A binder at this site on a DUF1795 domain-containing protein from Deinococcus has two kinds of surface to satisfy at once. One is a stretch of beta strand, with backbone groups available for hydrogen bonding and a mix of charged and aliphatic side chains. The other is a neighbouring helix rich in threonines, each offering both a methyl and a hydroxyl. The structures and the binding outcomes drawn from them are all computed, not measured.

The target sequence is: MKAIPTLLTAAALAASGMTLAQAQTQPAQSTPSAQSNVGAGLPISIQKDDRFLLLSGAGLARAFPNAATRPDVVFVTQDRKVTISLEYRTTSLRAGEITTLLTQYPTVLRRQLPTISTLNTDIVRAGGNQWAQFVMTLPTQNGERRLEQLITSVNNRPMVVTIAGMTDGYKANETAVRNLINSIQVIR

The starting minibinder, of 90 residues, is: MEKIDTVKALLKLIKRDAPKFSLEAIQIAVDKFGKKNVTQEEADEIYKHLKKRFKKFTKEEKEKLIKFLEERKKKSKFTYELYKKLKKVA

The predicted pose of the binder on its target:
């Protein structure tokens, strides 16, 4: 079985880890307060509420200037301390390869993010699917950053959710973020 | 999100793919097993599959894995027992 480096050469890792501070300062739009499905064209539904803002338009493009690696959907928390990115990649990832990520993806993560201080891997279930989960911490000059990635296969393509922010920002928003992530349902 | 048993998931992966594992893949799996409760039955099965792969490693790879385990043997019973067993067949 081939390693999954093409999924993971993604500038999406660089964007999710290194450039998301700029996403947290860009204009973001309020959405209706009612829960709604998000991600036209994505193989998941997610129940966003008014604790989250949508980053769109020029703000999204400025935060993620490389269109080839720009996430499909980006939310920020109301206090702008946590960014949640959704990306449905076009590379190949089969459902049987999800547990393989546990042994292969850490090498890619450490190559792309050489300052990782901790990395924890698990398999979790959400929305009827198995997801590989990677939780990382990285030191920065402004404190510890937390990065979490959840990766599953839908229609033999990777569905990637990235949660990023400073560790204290994540803790301040943890309940809202976990509720959002727990609302994920895989469709198709 | 519901937790699932990562030990059982990794054991299934080892049963399927251990003949293809790199040194680094084994190190990652062993580190995860060392942080979890692994039954003796599971430990025996992990050893059975990893031994087959270990025997095909180069001398340098074998030495690196033994050193990796030696550095971690005080942290878990699983890691200590795996270290002892692989060292005997190195």
């Amino acid at each position: 079985m081939k390693a999954i480096p093409t999924l993971l050469t993604a500038a999406a890792l660089a964007a999710s880890g290194m450039t998301l501070a700029q996403a947290q300062t860009q204009p973001a739009q309020s959405t209706p307060s009612a829960q709604s499905n998000v991600g036209a064209g994505l193989p998941i539904s997610i129940q966003k509420d008014d604790r989250f803002l949508l980053l769109s338009g020029a703000g999204l493009a400025r935060a993620f200037p490389n269109a080839a690696t720009r996430p499909d959907v980006v939310f920020v928390t109301q206090d702008r301390k946590v960014t949640i990115s959704l990306e449905y990649r076009t590379t190949s990832l089969r459902a049987g390869e999800i547990t393989t990520l546990l042994t292969q993806y850490p090498t890619v993560l450490r190559r792309q993010l050489p300052t990782i201080s901790t990395l924890n891997t698990d398999i979790v279930r959400a929305g009827g699917n198995q997801w590989a989960q990677f939780v990382m911490t990285l030191p920065t000059q402004n404190g510890e950053r937390r990065l979490e990635q959840l990766i599953t296969s839908v229609n033999n393509r990777p569905m990637v959710v990235t949660i990023a922010g400073m560790t204290d920002g994540y803790k301040a928003n943890e309940t809202a973020v976990r509720n959002l992530i727990n609302s994920i349902q895989v469709i198709r | 999100m519901e937790k699932i048993d990562t030990v059982k998931a990794l054991l299934k992966l080892i049963k399927r793919d251990a003949p293809k594992f790199s040194l680094e893949a084994i190190q990652i799996a062993v580190d995860k097993f060392g942080k979890k409760n692994v039954t003796q039955e599971e430990a025996d099965e992990i050893y059975k599959h990893l031994k087959k792969r270990f025997k095909k490693f180069t001398k340098e790879e074998k030495e690196k894995l033994i050193k990796f385990l030696e550095e971690r043997k005080k942290k878990s019973k699983f890691t200590y027992e795996l270290y002892k067993k692989l060292k005997k067949v190195a």

The binder's N-terminal loop runs along the target strand at I123 to A126. Its first helix reaches from target D122 to T99 and T100, while its second crosses target T103 to T107 and meets the strand at N120. Each mutant is built on, and compared with, the best design so far, which I call the template. Substitutions are always in the binder.

The first mutant combines T6->S and L13->Y. T6 hydrogen-bonds to target D122 and the backbone of I123, and L13 rests on target T99 and T100. Relative to the template, predicted binding deteriorates. No reliable pose emerges, so the cause could be the missing methyl at 6, the bulky ring at 13, or both.

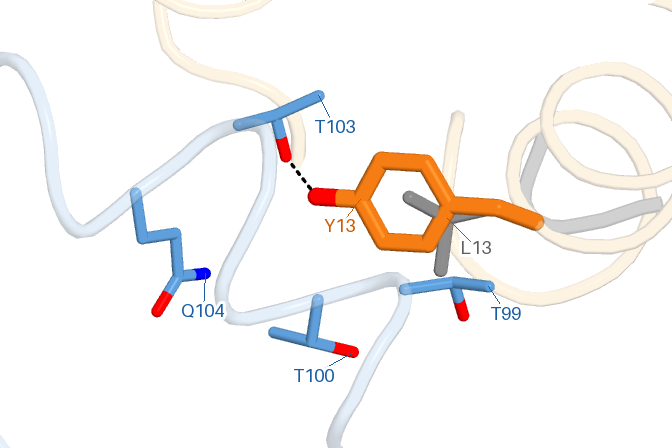
L13->Y is shown beside target T99, T100, T103 and Q104, with the old side chain gray, the new one orange and the target's residues blue. In every panel, a dashed line is a polar contact in that particular model; the discussion ignores those that don't recur across predictions.

Next come I4->V, L13->F and I28->R. I4 touches target I123 and Q130, L13 the threonine pair, and I28 target T103 and P106. If these substitutions are made, the binder is expected to bind worse. Its placement is uncertain, though an arginine at 28 might be uncomfortable near target R110, and a ring at 13 might fit poorly.

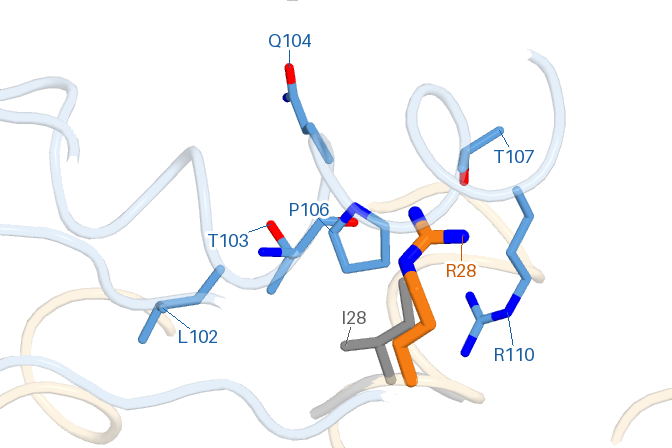
I28->R is overlaid on the template's pose, near target T103, P106, T107 and R110.

K32->T shortens a second-helix lysine that hydrogen-bonds to target N120 and the T121 backbone and forms a salt bridge with D122. Swapping it in leaves a far stronger predicted binder. T32 only grazes target T121, but binder K36 takes over the old lysine's partners, K35 bonds to the backbone of target T118, and T6 settles against target D122. The shorter side chain probably lets its neighbours seat better on the strand. This mutant becomes the template.

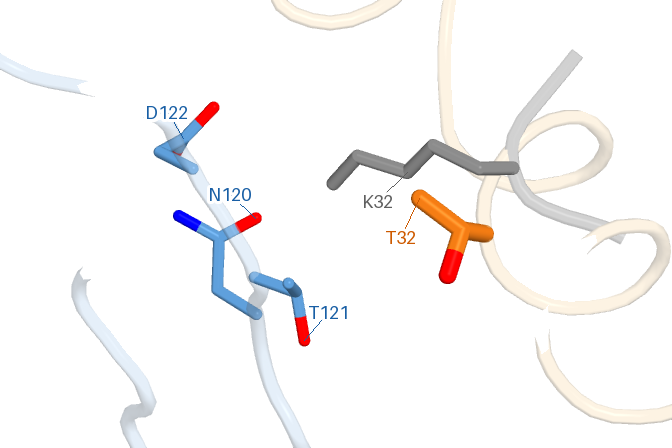
K32->T is shown with target N120, T121 and D122.

M1->I alters the terminal residue, which lies against target V124, A126, L150 and I181 and bonds through its backbone to N182. Carrying it, the binder is modelled to attach about as firmly as before. Isoleucine keeps V124, I181 and N182 but not the other two, suggesting that methionine's reach is dispensable. Elsewhere, binder K35 shifts its bond from target T118 to L119, and K36 lets go of target N120. The template stays.

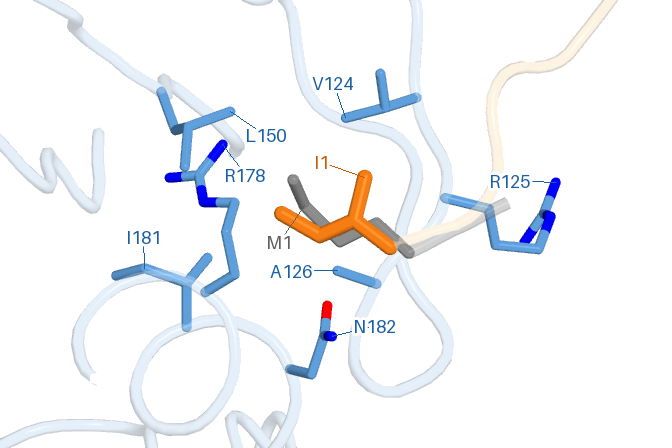
M1->I is shown among target V124, A126, L150, I181 and N182.

Now take I4->Y, A25->G and K36->S together. I4 pairs backbone to backbone with target I123 and also touches V124, R125 and Q130; A25 brushes target T103; and K36 engages target N120, T121 and D122. With these substitutions, computed affinity falls sharply. There is no dependable pose, and each is suspect: tyrosine may crowd the strand, glycine may loosen the helix, and serine cannot keep the salt bridge.

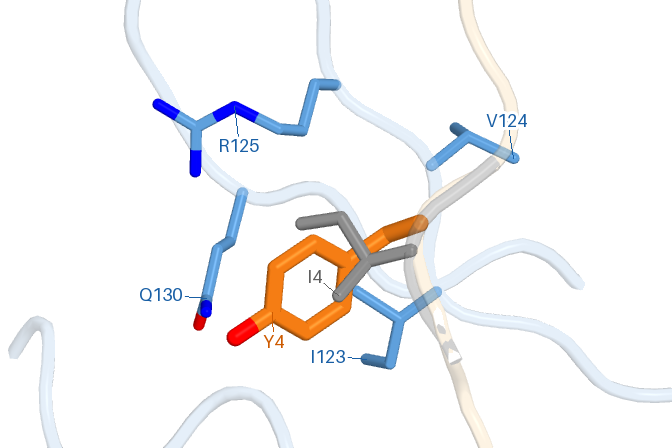
I4->Y is shown against target I123, V124, R125 and Q130.

A29->P changes a second-helix residue that only just reaches target T103. Against the template, predicted binding deteriorates greatly, and the binder cannot be placed with confidence. With so little direct contact to lose, the likely cause is the backbone, since proline lacks the amide hydrogen that a helix needs.

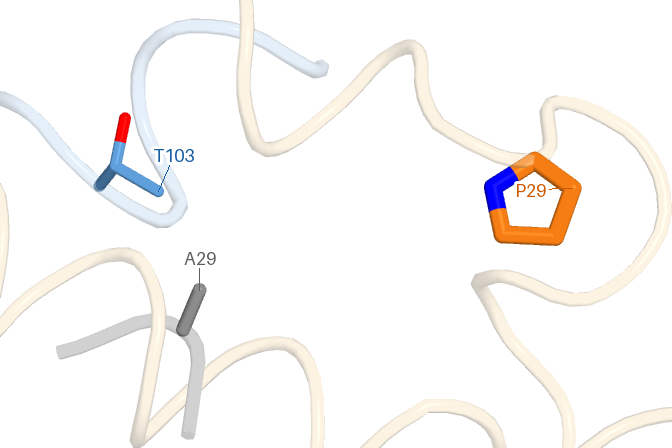
A29->P is overlaid on the template's pose beside target T103.

K3->Q with I4->K moves a positive charge one step along the loop. K3 forms a salt bridge with target D122, and I4 covers the target strand around I123. If both are made, the binder is predicted to bind far worse. No clear pose results. Plausibly the pair gives up a useful ion pair while putting a charge where hydrocarbon used to pack.

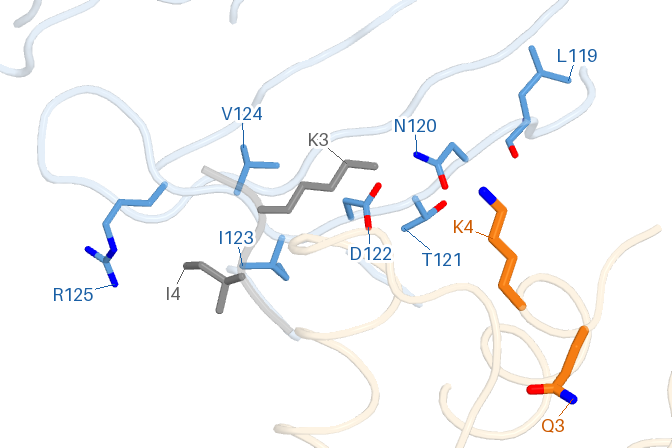
K3->Q and I4->K are overlaid on the template's pose along target L119 to R125.

In the mutant with E2->Q and D17->I, the original E2 makes a main-chain hydrogen bond with target R125, and D17 skims target T100. Swapping these in leaves a weaker binder in the prediction. Q2 keeps the bond and I17 finds no lasting partner, while M1 picks up target W131 and L13 picks up target T99. These contacts do not explain the loss.

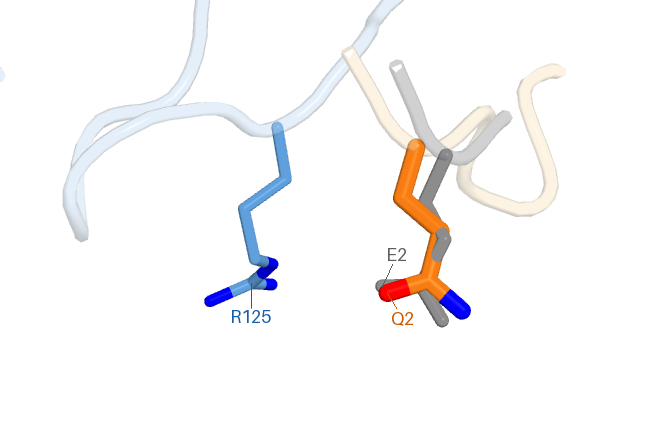
E2->Q is shown next to target R125.

E2->Y and D17->P revisit those positions, joined by E24->D, where the glutamate leans on target T107. Carrying all three, the binder is expected to attach far less firmly. The pose is unresolved. A proline within the first helix is a natural suspect, but its effect cannot be separated from the others.

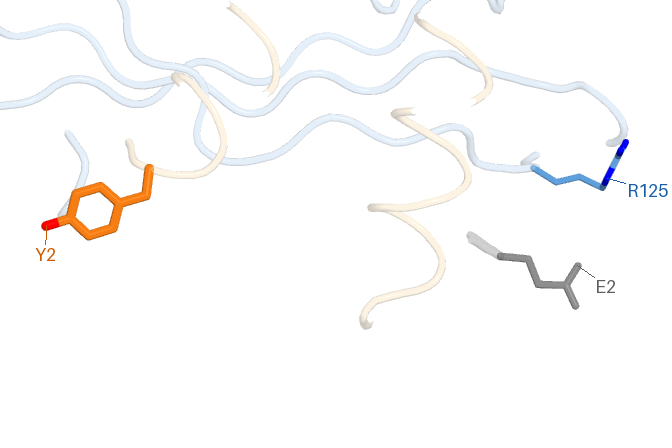
E2->Y is overlaid on the template's pose by target R125.

L13->D and E24->D replace side chains that lie on target T100 and T107, respectively. With the two aspartates, modelled affinity falls steeply, and no trustworthy pose remains. A carboxylate at 13 would probably be costly to strip of water, and the shorter acid at 24 may not reach its threonine.

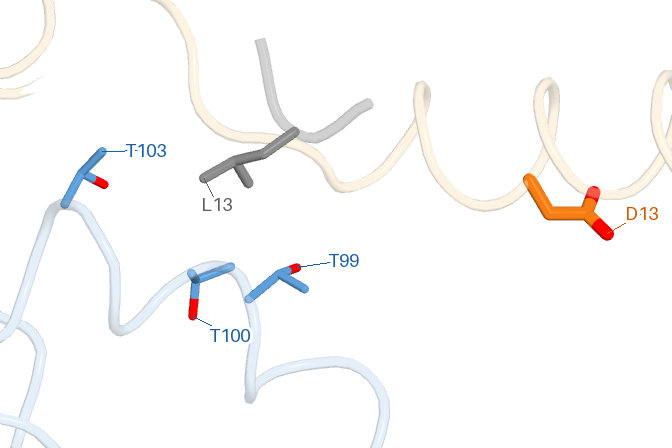
L13->D is overlaid on the template's pose near target T99, T100 and T103.

M1->V, I4->L and I28->V exchange one aliphatic residue for another at the target's V124 and I181 patch, its strand around I123, and its helix at T103 and P106. Relative to the template, predicted binding improves. V1 touches target V124, I181 and N182 while releasing A126 and L150, and L4 and V28 keep their predecessors' partners. A subtly better fit is possible, but the contacts single out no cause. All three pass into the new template.

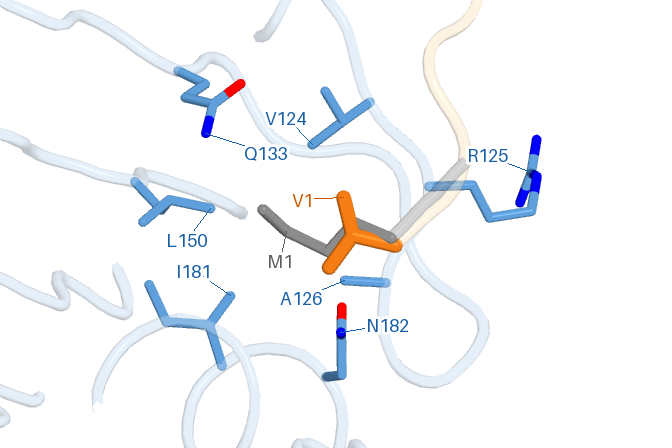
M1->V is shown among target V124, A126, L150, I181 and N182.

Another mutant brings T6->S, K20->Y and E24->Q. T6 bonds to target D122 and I123 and also presses against D122, K20 has no consistent partner, and E24 touches target T107. If these are made, the binder is computed to bind far worse, with no well-defined pose. Both mutants with serine at 6 lose ground, hinting that threonine's methyl matters, though neither tests it alone.

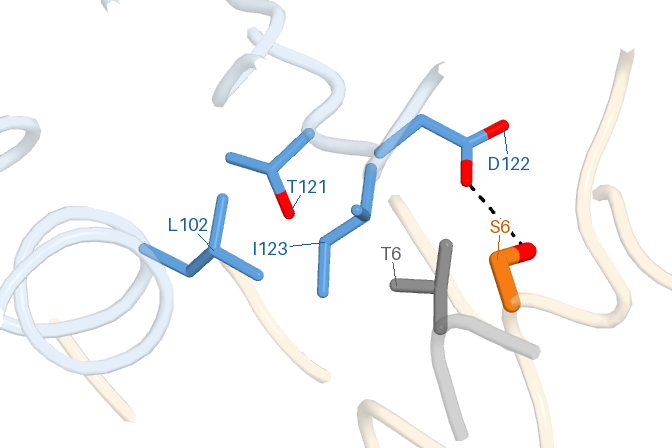
T6->S is shown with target L102, T121, D122 and I123.

V1->I and V28->N replace two valines, the first against target V124, I181 and N182 and the second against target T103 and P106. Swapping them in gives a stronger predicted binder. I1 holds V124 and I181 and the backbone bond to N182. N28 preserves the packing and adds hydrogen bonds to target T107 and the T103 backbone. Meanwhile L13 gains target T99 and T32 bonds to target T121, although K35 loses target T118 and approaches the like charge of R110. An amide plausibly suits this partly polar helix, but the credit belongs to the pair, and both enter the template.

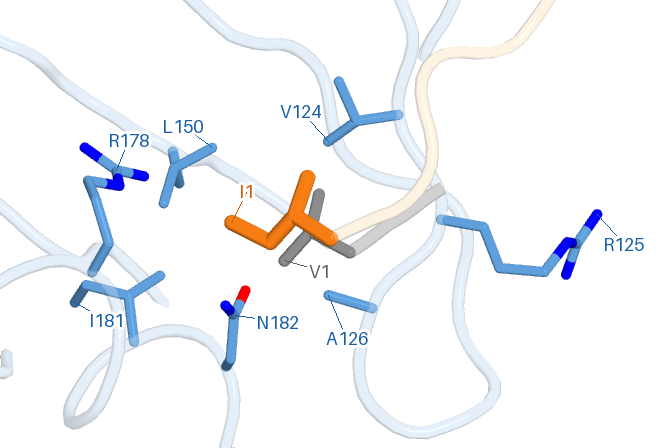
V1->I is shown among target V124, A126, I181 and N182.

E2->Q and L10->H alter the residue paired with the backbone of target R125 and the leucine resting on target L102. Carrying them, the binder is predicted to attach much less firmly, and its position becomes uncertain. Since Q2 kept its backbone bond in an earlier mutant, I suspect the polar imidazole at a leucine-to-leucine contact, although Q2 may contribute.

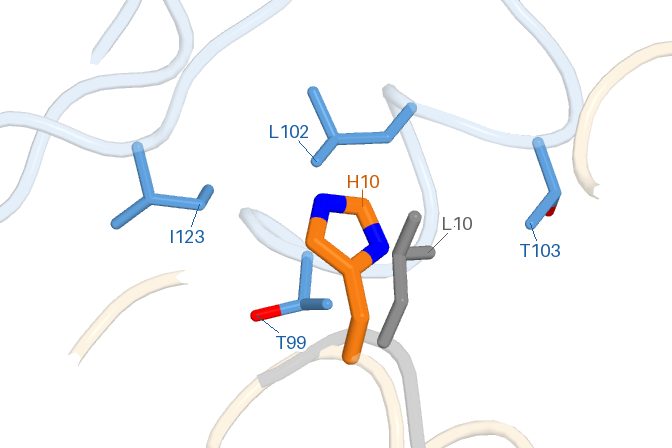
L10->H is overlaid on the template's pose near target T99, L102, T103 and I123.

E2->I, L4->W and L13->T affect the backbone partner of target R125, the leucine on target I123 to R125, and the leucine on target T99. With these, predicted affinity falls a long way. The binder adopts a different pose: I2 lies among target L93, E97, T100, L101 and Q104, W4 meets target V108, and T13 meets target E87. Tryptophan may be too large for the strand site, and threonine may weaken the first helix's hold.

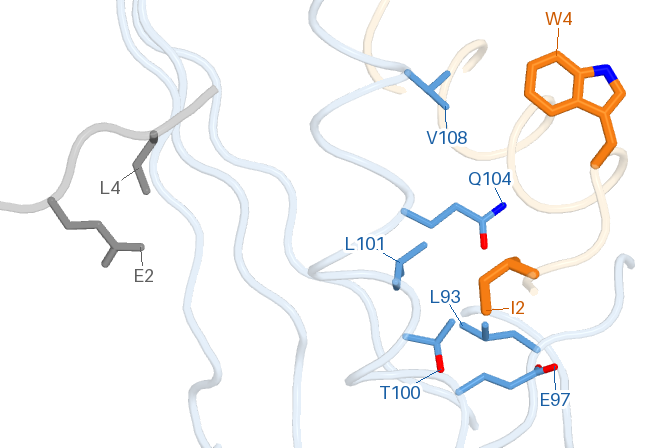
E2->I and L4->W are shown with the template overlaid on the mutant's pose, near target L93, E97, T100, L101, Q104 and V108.

The best design overall carries M1->I, I4->L, I28->N and K32->T relative to the start. It is predicted to bind far better than the starting design, with a confidently modelled interface.

Its sequence is: IEKLDTVKALLKLIKRDAPKFSLEAIQNAVDTFGKKNVTQEEADEIYKHLKKRFKKFTKEEKEKLIKFLEERKKKSKFTYELYKKLKKVA

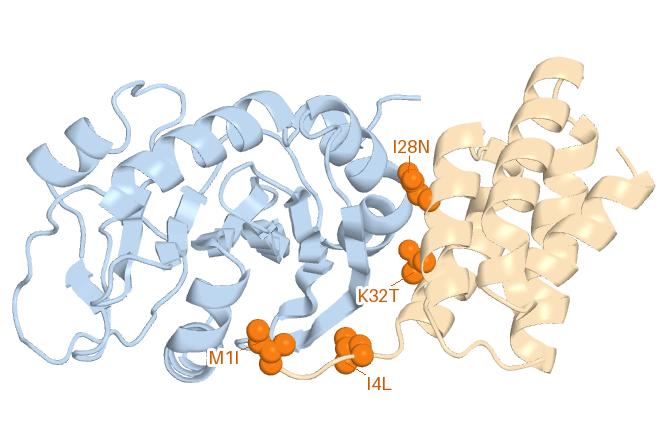
The final complex has the target in pale blue and the binder in pale orange, with side chains that differ from the start as orange spheres.

The predictions favor a binder whose N-terminal loop pairs with the target strand, through the backbones of positions 2 and 4 to target R125 and I123. They favor aliphatic side chains at 1, against target V124 and I181, and at 4, along with threonine at 6 and lysines at 3 and 36 around target D122. The clearest single preference is for short threonine over lysine at 32. Along the target helix, the best design keeps leucines at 10 and 13, on target L102 and T99, and has a small amide at 28 that both packs and hydrogen-bonds.

The predictions argue against proline in the binder's helices. Less certainly, because these substitutions come only in combinations, they also disfavor aromatic or charged residues at 4 and 13, serine at 6, histidine at 10, and replacing the glutamates at 2 and 24.